# Reading a minibinder's interface with SarZ

The target, HTH-type transcriptional regulator SarZ from a Marinimicrobia bacterium: MNIPELLTDLTTHYNALIRYYASRLSLTAPQAFHLLAVSTDGISMSGLAHKLGLDNSTLTRNIQKLDKLGLVLRKRDDYDKRVFRVHLTKKGRVIVEQFENLLLDLNHSMLKHIDLDDQENIPEMLEKLVWAMDCIREK

The starting minibinder, 92 residues long: MREIFEELAREAHRAMNDRGFPNFVIKDFSRFVREFAESGRIDDPEAFMRAIREFFDAKLERVGDGNREVQREEFEAAYRKVEARYEELRRQ

A model of the two together, with the target as the first chain:
């Protein structure tokens, strides 16, 4: 069984494509991944660090750079004022939308190379792998 | 009623994000919320709560058997947060 080797190849190819698309929006691939992780109704700094697999100091530096670009901001949590949450700005939401549209184009391009039967199965299998890896990382 | 719908949707997103749910689940939920709103049923928060339960159950079915019980607990915890918010809003 070669799942880790396939995932390494998959990740290498996907990161190359992401780097290409992110550069068209003047973003690095890590910046694009940070923004995608924030795209839902904000996230705590600790939750974002966990989601991205980063220590707090690294995340803080990365968020400061995105803040300087006007793409994110930190706000106190509405329910626990001791917690800071990262939110997309209006500019950040526009950039994420543009990036997500490029990802839809990528999806279309990939499907052209994949048989219809496989197109139905691949999302389910990918979801199972994501859940398995999420389970390994949690607790 | 529109305000209750929006608050329940917001609470569900928060509950899933705070528990570290995968992004694809959260994005699928956003689509589900949009489709529910377009159906014209935002004045029925009980129907929305049932639809959220159904959405979570459908996602759980796609979880591999070995992880399902752990993930069931996570989905239940998220759902209870939304239920608590709904009960709070009903009293206002």
């Amino acid at each position: 069984m070669n799942i880790p080797e396939l995932l390494t190849d998959l990740t290498t190819h996907y990161n190359a494509l992401i780097r290409y698309y992110a550069s068209r929006l003047s973003l690095t691939a890590p910046q694009a991944f940070h923004l995608l992780a924030v795209s839902t109704d904000g996230i705590s700094m600790s939750g974002l660090a966990h989601k991205l697999g980063l220590d707090n100091s690294t995340l803080t530096r990365n968020i400061q750079k995105l803040d300087k670009l006007g793409l994110v901001l930190r706000k106190r949590d509405d329910y626990d004022k001791r917690v800071f949450r990262v939110h997309l700005t209006k500019k950040g939401r526009v950039i994420v939308e543009q990036f997500e549209n490029l990802l839809l184009d990528l999806n279309h391009s990939m499907l052209k190379h994949i048989d219809l039967d496989d197109q139905e199965n691949i999302p389910e299998m990918l979801e199972k792998l994501v859940w398995a890896m999420d389970c390994i990382r949690e607790k | 009623m529109r305000e209750i719908f929006e608050e329940l949707a917001r609470e569900a997103h928060r509950a899933m994000n705070d528990r570290g749910f995968p992004n694809f689940v959260i994005k699928d939920f956003s689509r589900f919320v949009r489709e529910f709103a377009e159906s014209g049923r935002i004045d029925d928060p009980e129907a929305f709560m049932r639809a959220i339960r159904e959405f979570f159950d459908a996602k759980l079915e796609r979880v591999g058997d070995g992880n399902r019980e752990v993930q069931r607990e996570e989905f239940e915890a998220a759902y209870r947060k939304v239920e608590a918010r709904y009960e709070e809003l009903r009293r206002q």

The binder's first helix lies against a polar patch that includes target D41, D77, Y79 and R85. Its second helix reaches target K51 and E100, and several binder side chains gather around W131 on a target helix. Every structure and binding effect here is a model's prediction, presumably a reasonable guess, but never measured.

Each round mutates the incumbent, the best binder so far.

## Around target W131

Round 1. Binder Q71, in helix 4, rests against target W131. Does Q71A lose affinity?

Prediction: No, it gains affinity and becomes the incumbent. Alanine keeps the contact, and the backbone of binder R62 gains a hydrogen bond to target K128. A smaller side chain may let the surfaces settle together.

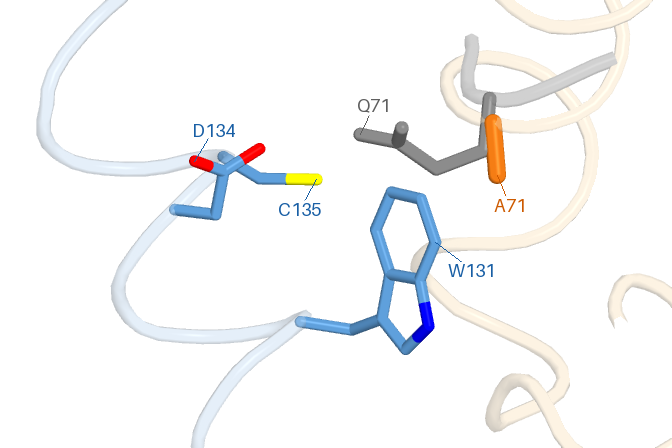
Q71A near target W131, D134 and C135, with the old side chain gray, the new one orange and target residues blue. In every panel, a dashed line is a polar contact in that particular model; the discussion ignores those that don't recur across predictions.

Round 2. Binder D18 and K27 form salt bridges with target R85 and E100 respectively, A71 touches target W131, and R19 has no steady partner. Is D18N+R19F+K27E+A71F likely to gain or lose affinity?

Prediction: Likely to lose a great deal. Binder F71 reaches target W131 and C135, but both bridges disappear, as does the bond to target K128. Binder E27 now faces target E100, so repulsion plausibly adds to the cost.

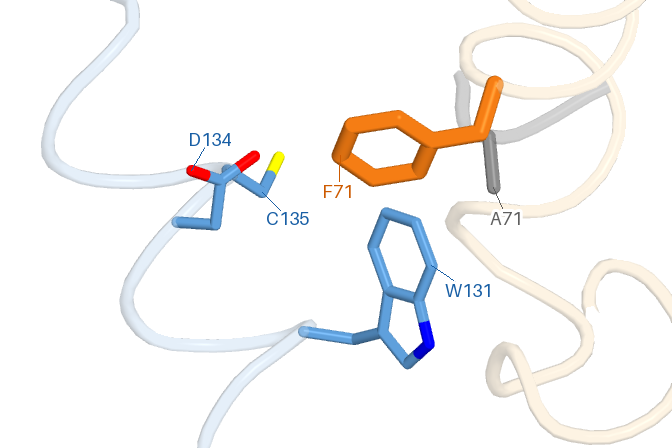
A71F beside target W131, D134 and C135.

Round 3. Binder R10 touches target D41, N23 hydrogen-bonds to target K51, A71 meets target W131, and E74 lacks a steady contact. Would you expect R10A+N23H+A71F+E74A to loosen the hold?

Prediction: Yes, it loosens. Binder A10 and H23 only graze the target, while F71 spreads across target W131, D134 and C135. Both F71 variants lose the bond to target K128, which suggests crowding, though neither isolates that mutation.

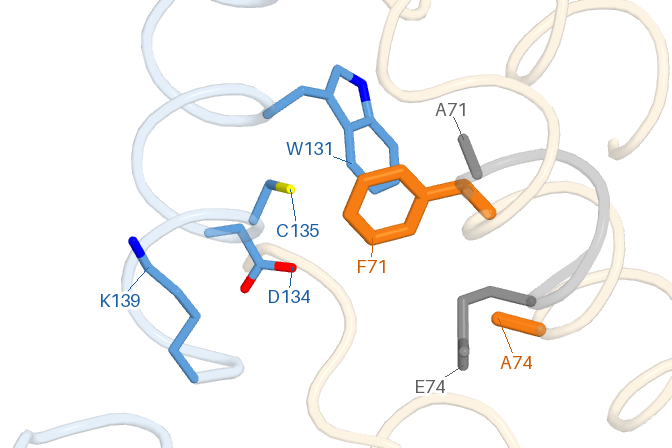
A71F+E74A with target W131, D134, C135 and K139.

## Helix 1 and the polar patch

Round 4. Binder R10 touches target D41, R14 pairs with target D77, and R62 engages target E124, E127 and K128. Binder E74 is unpartnered. Does R10Y+R14I+R62N+E74L lose affinity?

Prediction: Yes, affinity is lost. Binder Y10 and I14 still lie against the patch, but N62 and L74 scarcely reach the target. The salt bridges to target D77 and E127 are gone, and packing probably cannot replace them on these acidic surfaces.

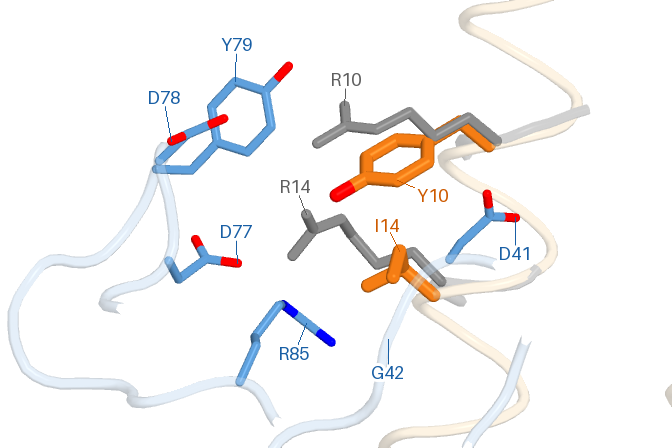
R14I+R10Y near target D41, D77, Y79 and R85.

Round 5. Binder N17 hydrogen-bonds to target S39 and K51, and V63 leans on target W131. Binder R19 and E74 make no lasting contact. Is N17P+R19Q+V63G+E74Y likely to gain or lose affinity?

Prediction: Likely to lose heavily, even though binder Y74 adds hydrogen bonds to target D134 and E138. Proline may distort helix 1, while glycine gives up most of the loop residue's contact with target W131.

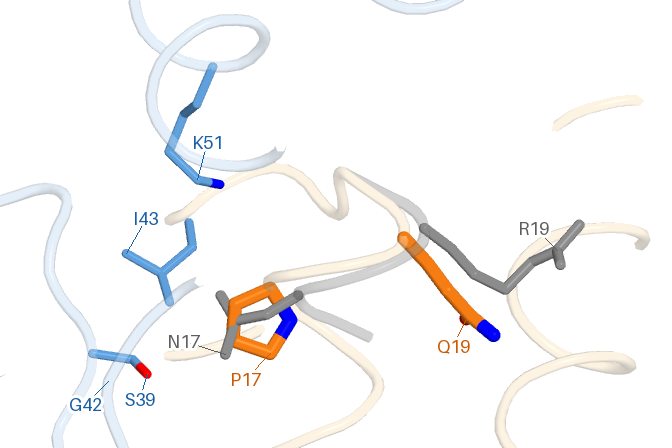
N17P+R19Q with target S39, G42, I43 and K51.

Round 6. Binder E7, early in helix 1, has no steady target contact. Would you expect E7T to loosen the hold?

Prediction: No, the hold is about the same, and the incumbent stays. Threonine finds no partner either, which probably explains the tolerance.

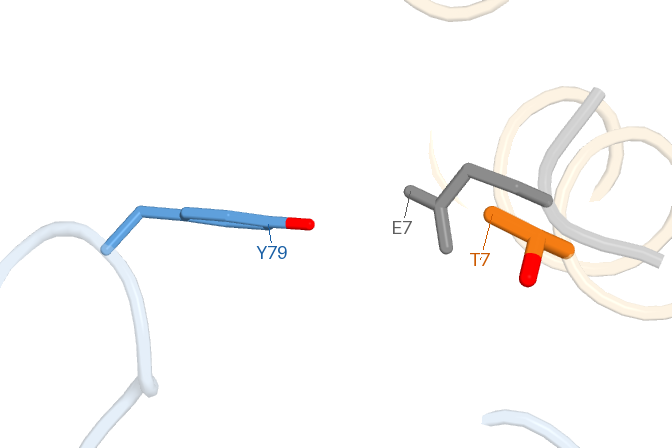
E7T near target Y79.

## The edges of the interface

Round 7. Binder E11 and H13 just brush target Y79 and D41 respectively, S30 is unpartnered, and V63 touches target W131. Does E11I+H13N+S30D+V63A lose affinity?

Prediction: No, it gains affinity, and all four mutations enter the incumbent. Binder I11 packs against target Y79, N13 hydrogen-bonds to target S39, and A63 still meets target W131. Binder R62 loses its bond to target K128, whose backbone now bonds to binder N67. Isoleucine plausibly suits the aromatic ring better than glutamate, but no single mutation can claim the gain.

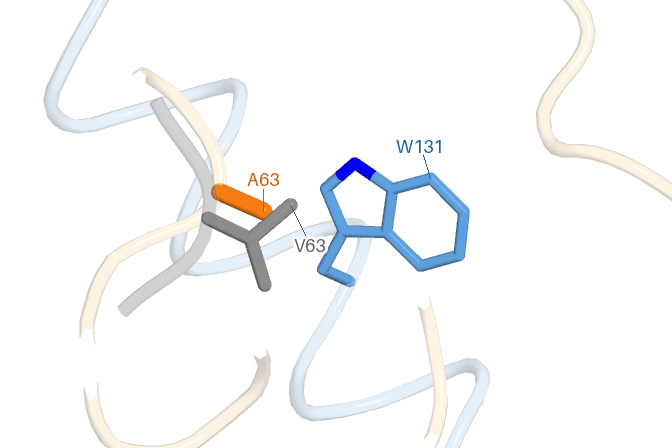
V63A beside target W131.

Round 8. Binder V70, in helix 4, sits against target C135. Is V70K likely to gain or lose affinity?

Prediction: Likely neither; affinity probably holds, and the incumbent keeps valine. Lysine preserves the contact, perhaps through the hydrocarbon part of its side chain.

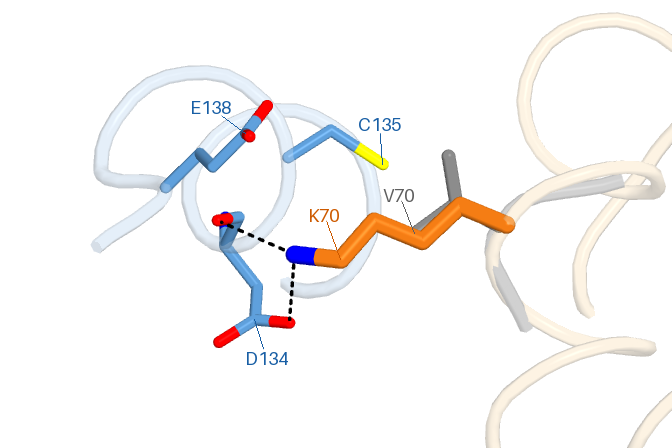
V70K with target D134, C135 and E138.

Round 9. Binder R19 now skims target K139. Would you expect R19K to loosen the hold?

Prediction: No, the hold is essentially unchanged, and arginine stays. Lysine only brushes target E138, and a swap that preserves charge at so marginal a contact presumably matters little.

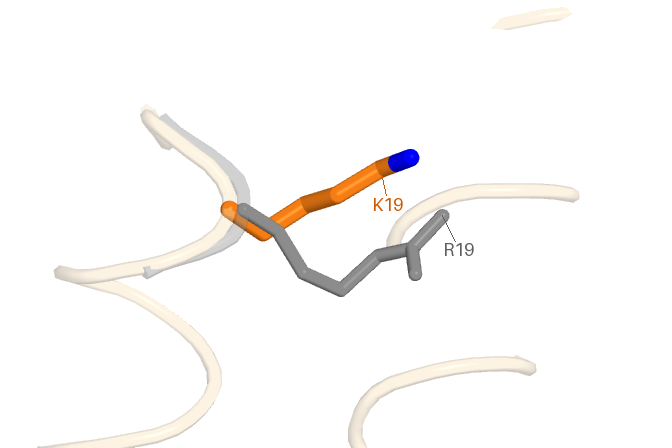
R19K, with no target residue close enough to draw.

## Helix 2, the loops and the target's helices

Round 10. Binder N23 hydrogen-bonds to target K51, and binder N67 to the backbone of target K128. Binder A63 and N67 touch target W131, while E73 has no steady partner. Does N23Y+A63V+N67S+E73R lose affinity?

Prediction: No, it gains affinity and takes over as incumbent. Binder Y23 rests on target L36 and hydrogen-bonds to target E100. Binder V63 and S67 both meet target W131, and R62 recovers its backbone bond to target K128. Tyrosine's ring and hydroxyl seem suited to a site that is part nonpolar, part acidic, though the other mutations may contribute.

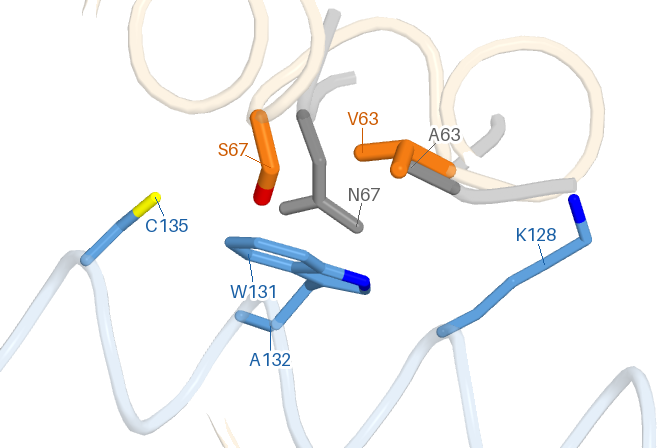
N67S+A63V near target K128, W131, A132 and C135.

Round 11. Binder F21 and D30 graze the target, F24 lies on target E127 and V130, and R62 engages target E124, E127 and K128. Is F21N+F24H+D30E+R62K likely to gain or lose affinity?

Prediction: Likely to suffer a large loss. Binder H24 keeps its neighbors and E30 bonds to the backbone of target T40, but K62 makes only faint contact. Positive charge alone may not replace arginine's reach and broad tip. Removing two phenylalanines could also weaken hydrophobic packing.

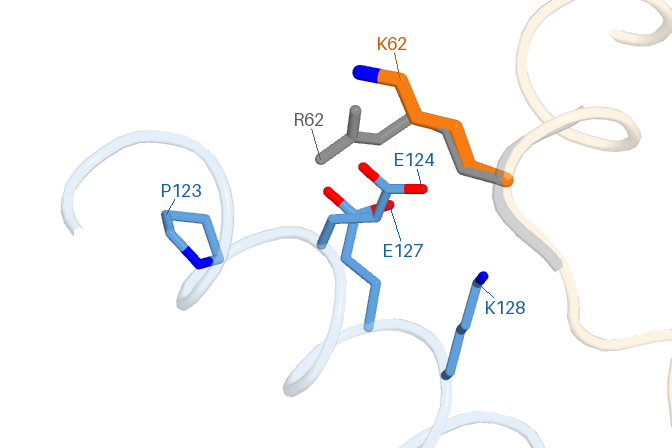
R62K with target P123, E124, E127 and K128.

## Across both patches

Round 12. Binder E7 and R10 hydrogen-bond to target Y79, and R10 also forms a salt bridge with target D41. Binder P22 touches target V130 and W131, and Y23 spans target L36 and E100. Would you expect E7K+R10A+P22G+Y23T to loosen the hold?

Prediction: Yes, it loosens sharply. All four positions lose most or all of their contact, and binder V25 leaves target W131. Trading rigid proline for flexible glycine may also unsettle the loop before helix 2.

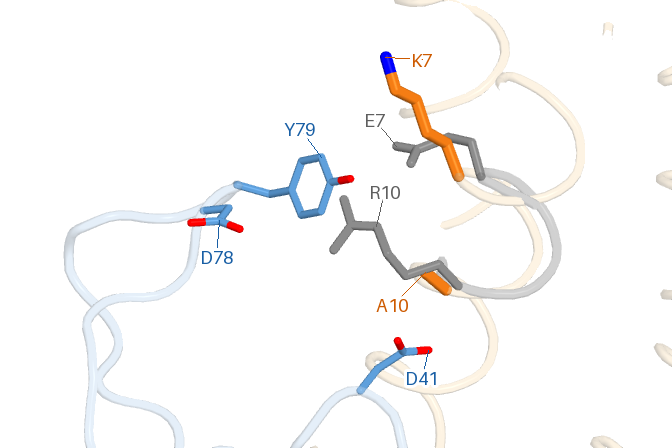
R10A+E7K near target D41, D78 and Y79.

Round 13. Binder N13 now only brushes target S39 and T40, while R14 forms salt bridges with target D41 and D77. Binder Y23 meets target L36 and E100, and V63 touches target W131. Does N13F+R14Y+Y23N+V63A lose affinity?

Prediction: Yes, affinity falls. Both new rings lie against target D41, binder N23 returns to target K51, and A63 keeps its contact. Binder positions 10 and 14 lose their salt bridges, again suggesting that packing is a poor substitute for charge here, though the loss of Y23 may matter too.

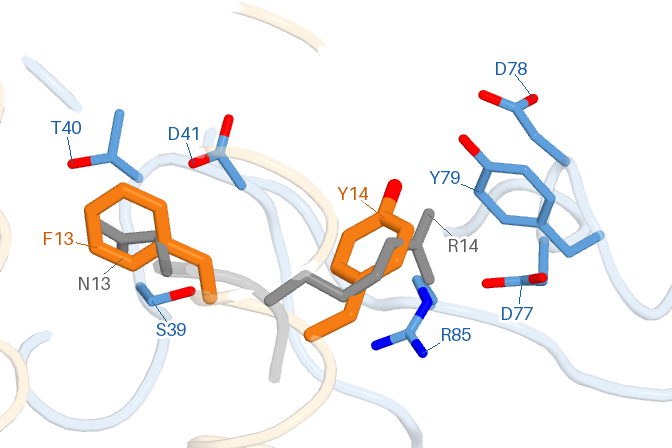
R14Y+N13F among target S39, D41, D77, Y79 and R85.

Round 14. Binder G64, in the loop after helix 3, scarcely touches target K128. Is G64M likely to gain or lose affinity?

Prediction: Likely to lose a great deal, from this mutation alone. Methionine packs against target K128, but binder S67 loses target W131 and binder E7 loses target Y79. The loop probably needs glycine's small size or backbone freedom.

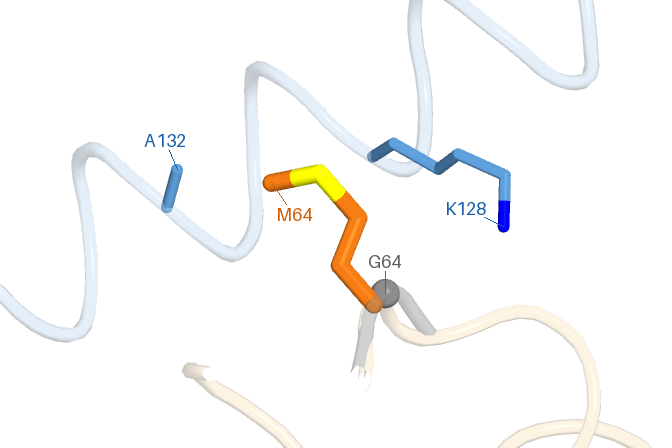
G64M beside target K128 and A132.

Round 15. Binder E7 bonds to target Y79, F21 skims target K51, Y23 engages target L36 and E100, and V63 meets target W131. Would you expect E7F+F21L+Y23L+V63I to loosen the hold?

Prediction: Yes, the hold weakens. Binder L21 and I63 touch target W131, L21's backbone bonds to target K51, and L23 retains target L36. The hydrogen bonds to target Y79 and E100 vanish, and the new contacts apparently fail to compensate.

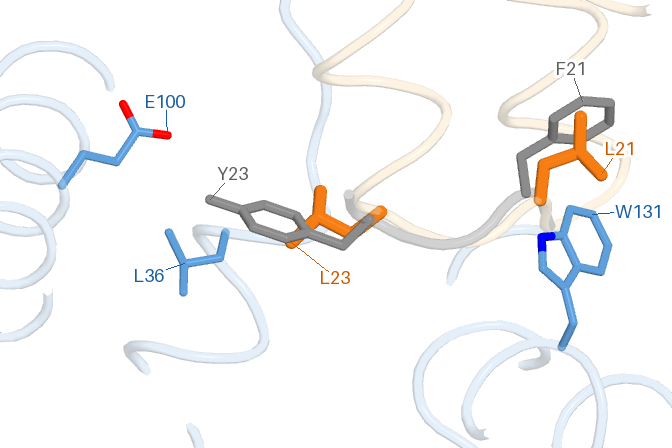
Y23L+F21L with target L36, E100 and W131.

Round 16. Binder N17 hydrogen-bonds to target S39 and K51 and touches target I43. Does N17A lose affinity?

Prediction: No, affinity is roughly preserved, and the incumbent stands. Alanine keeps only target I43, while binder N13 gains a bond to the backbone of target D41. The original hydrogen bonds appear dispensable, so round 5 more likely suffers from proline itself or its companion mutations.

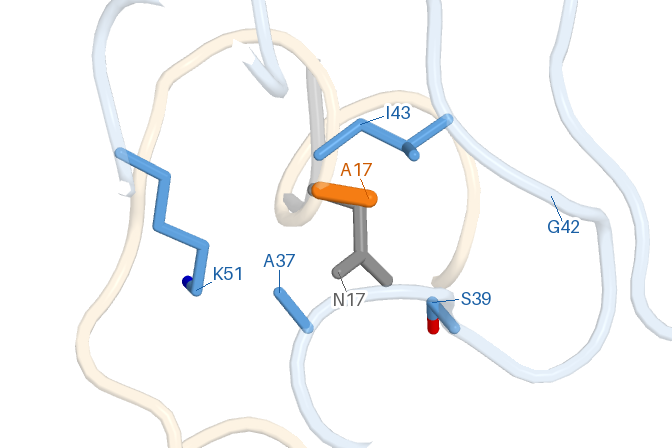
N17A near target S39, I43 and K51.

## What the target asks of a binder

The best design is the incumbent from round 10, which carries E11I+H13N+N23Y+S30D+N67S+Q71A+E73R, with valine restored at position 63. It is predicted to bind far better than the start, through a confidently modelled interface.

Its sequence: MREIFEELARIANRAMNDRGFPYFVIKDFDRFVREFAESGRIDDPEAFMRAIREFFDAKLERVGDGSREVARREFEAAYRKVEARYEELRRQ

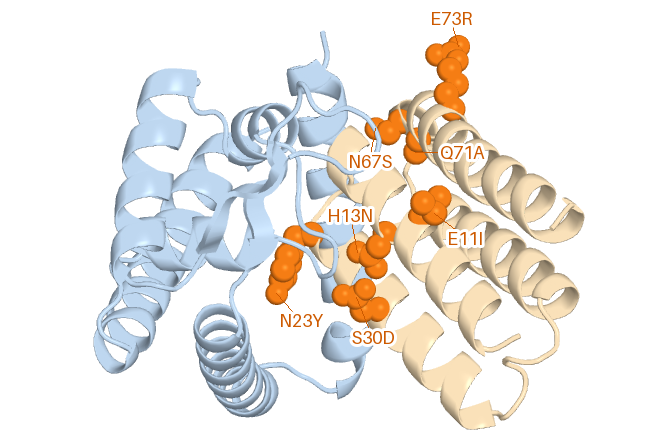
The whole final complex, with the target pale blue, the binder pale orange and side chains that differ from the start as orange spheres.

Around target W131, the predictions favor a close, largely nonpolar fit from binder P22, V25, V63, S67, A71 and F75, with F24 against neighboring target V130. Small side chains seem to suit binder positions 63 and 71, and glycine is strongly favored over methionine at 64.

Elsewhere they favor matching charges: binder R10 and R14 at the target's D41 and D77 patch, D18 opposite target R85, K27 opposite target E100, and R62 opposite target E127. They also favor a hydrophobic binder residue 11 against target Y79, and tyrosine at 23 to span target L36 and E100. These preferences come from combined mutations, so each is less certain individually.

Binder positions 7, 17, 19 and 70 tolerate the single substitutions tried. The predictions argue against trading salt bridges for packing, placing an acid opposite target E100, putting proline within helix 1, or adding bulk at binder 64 and probably 71.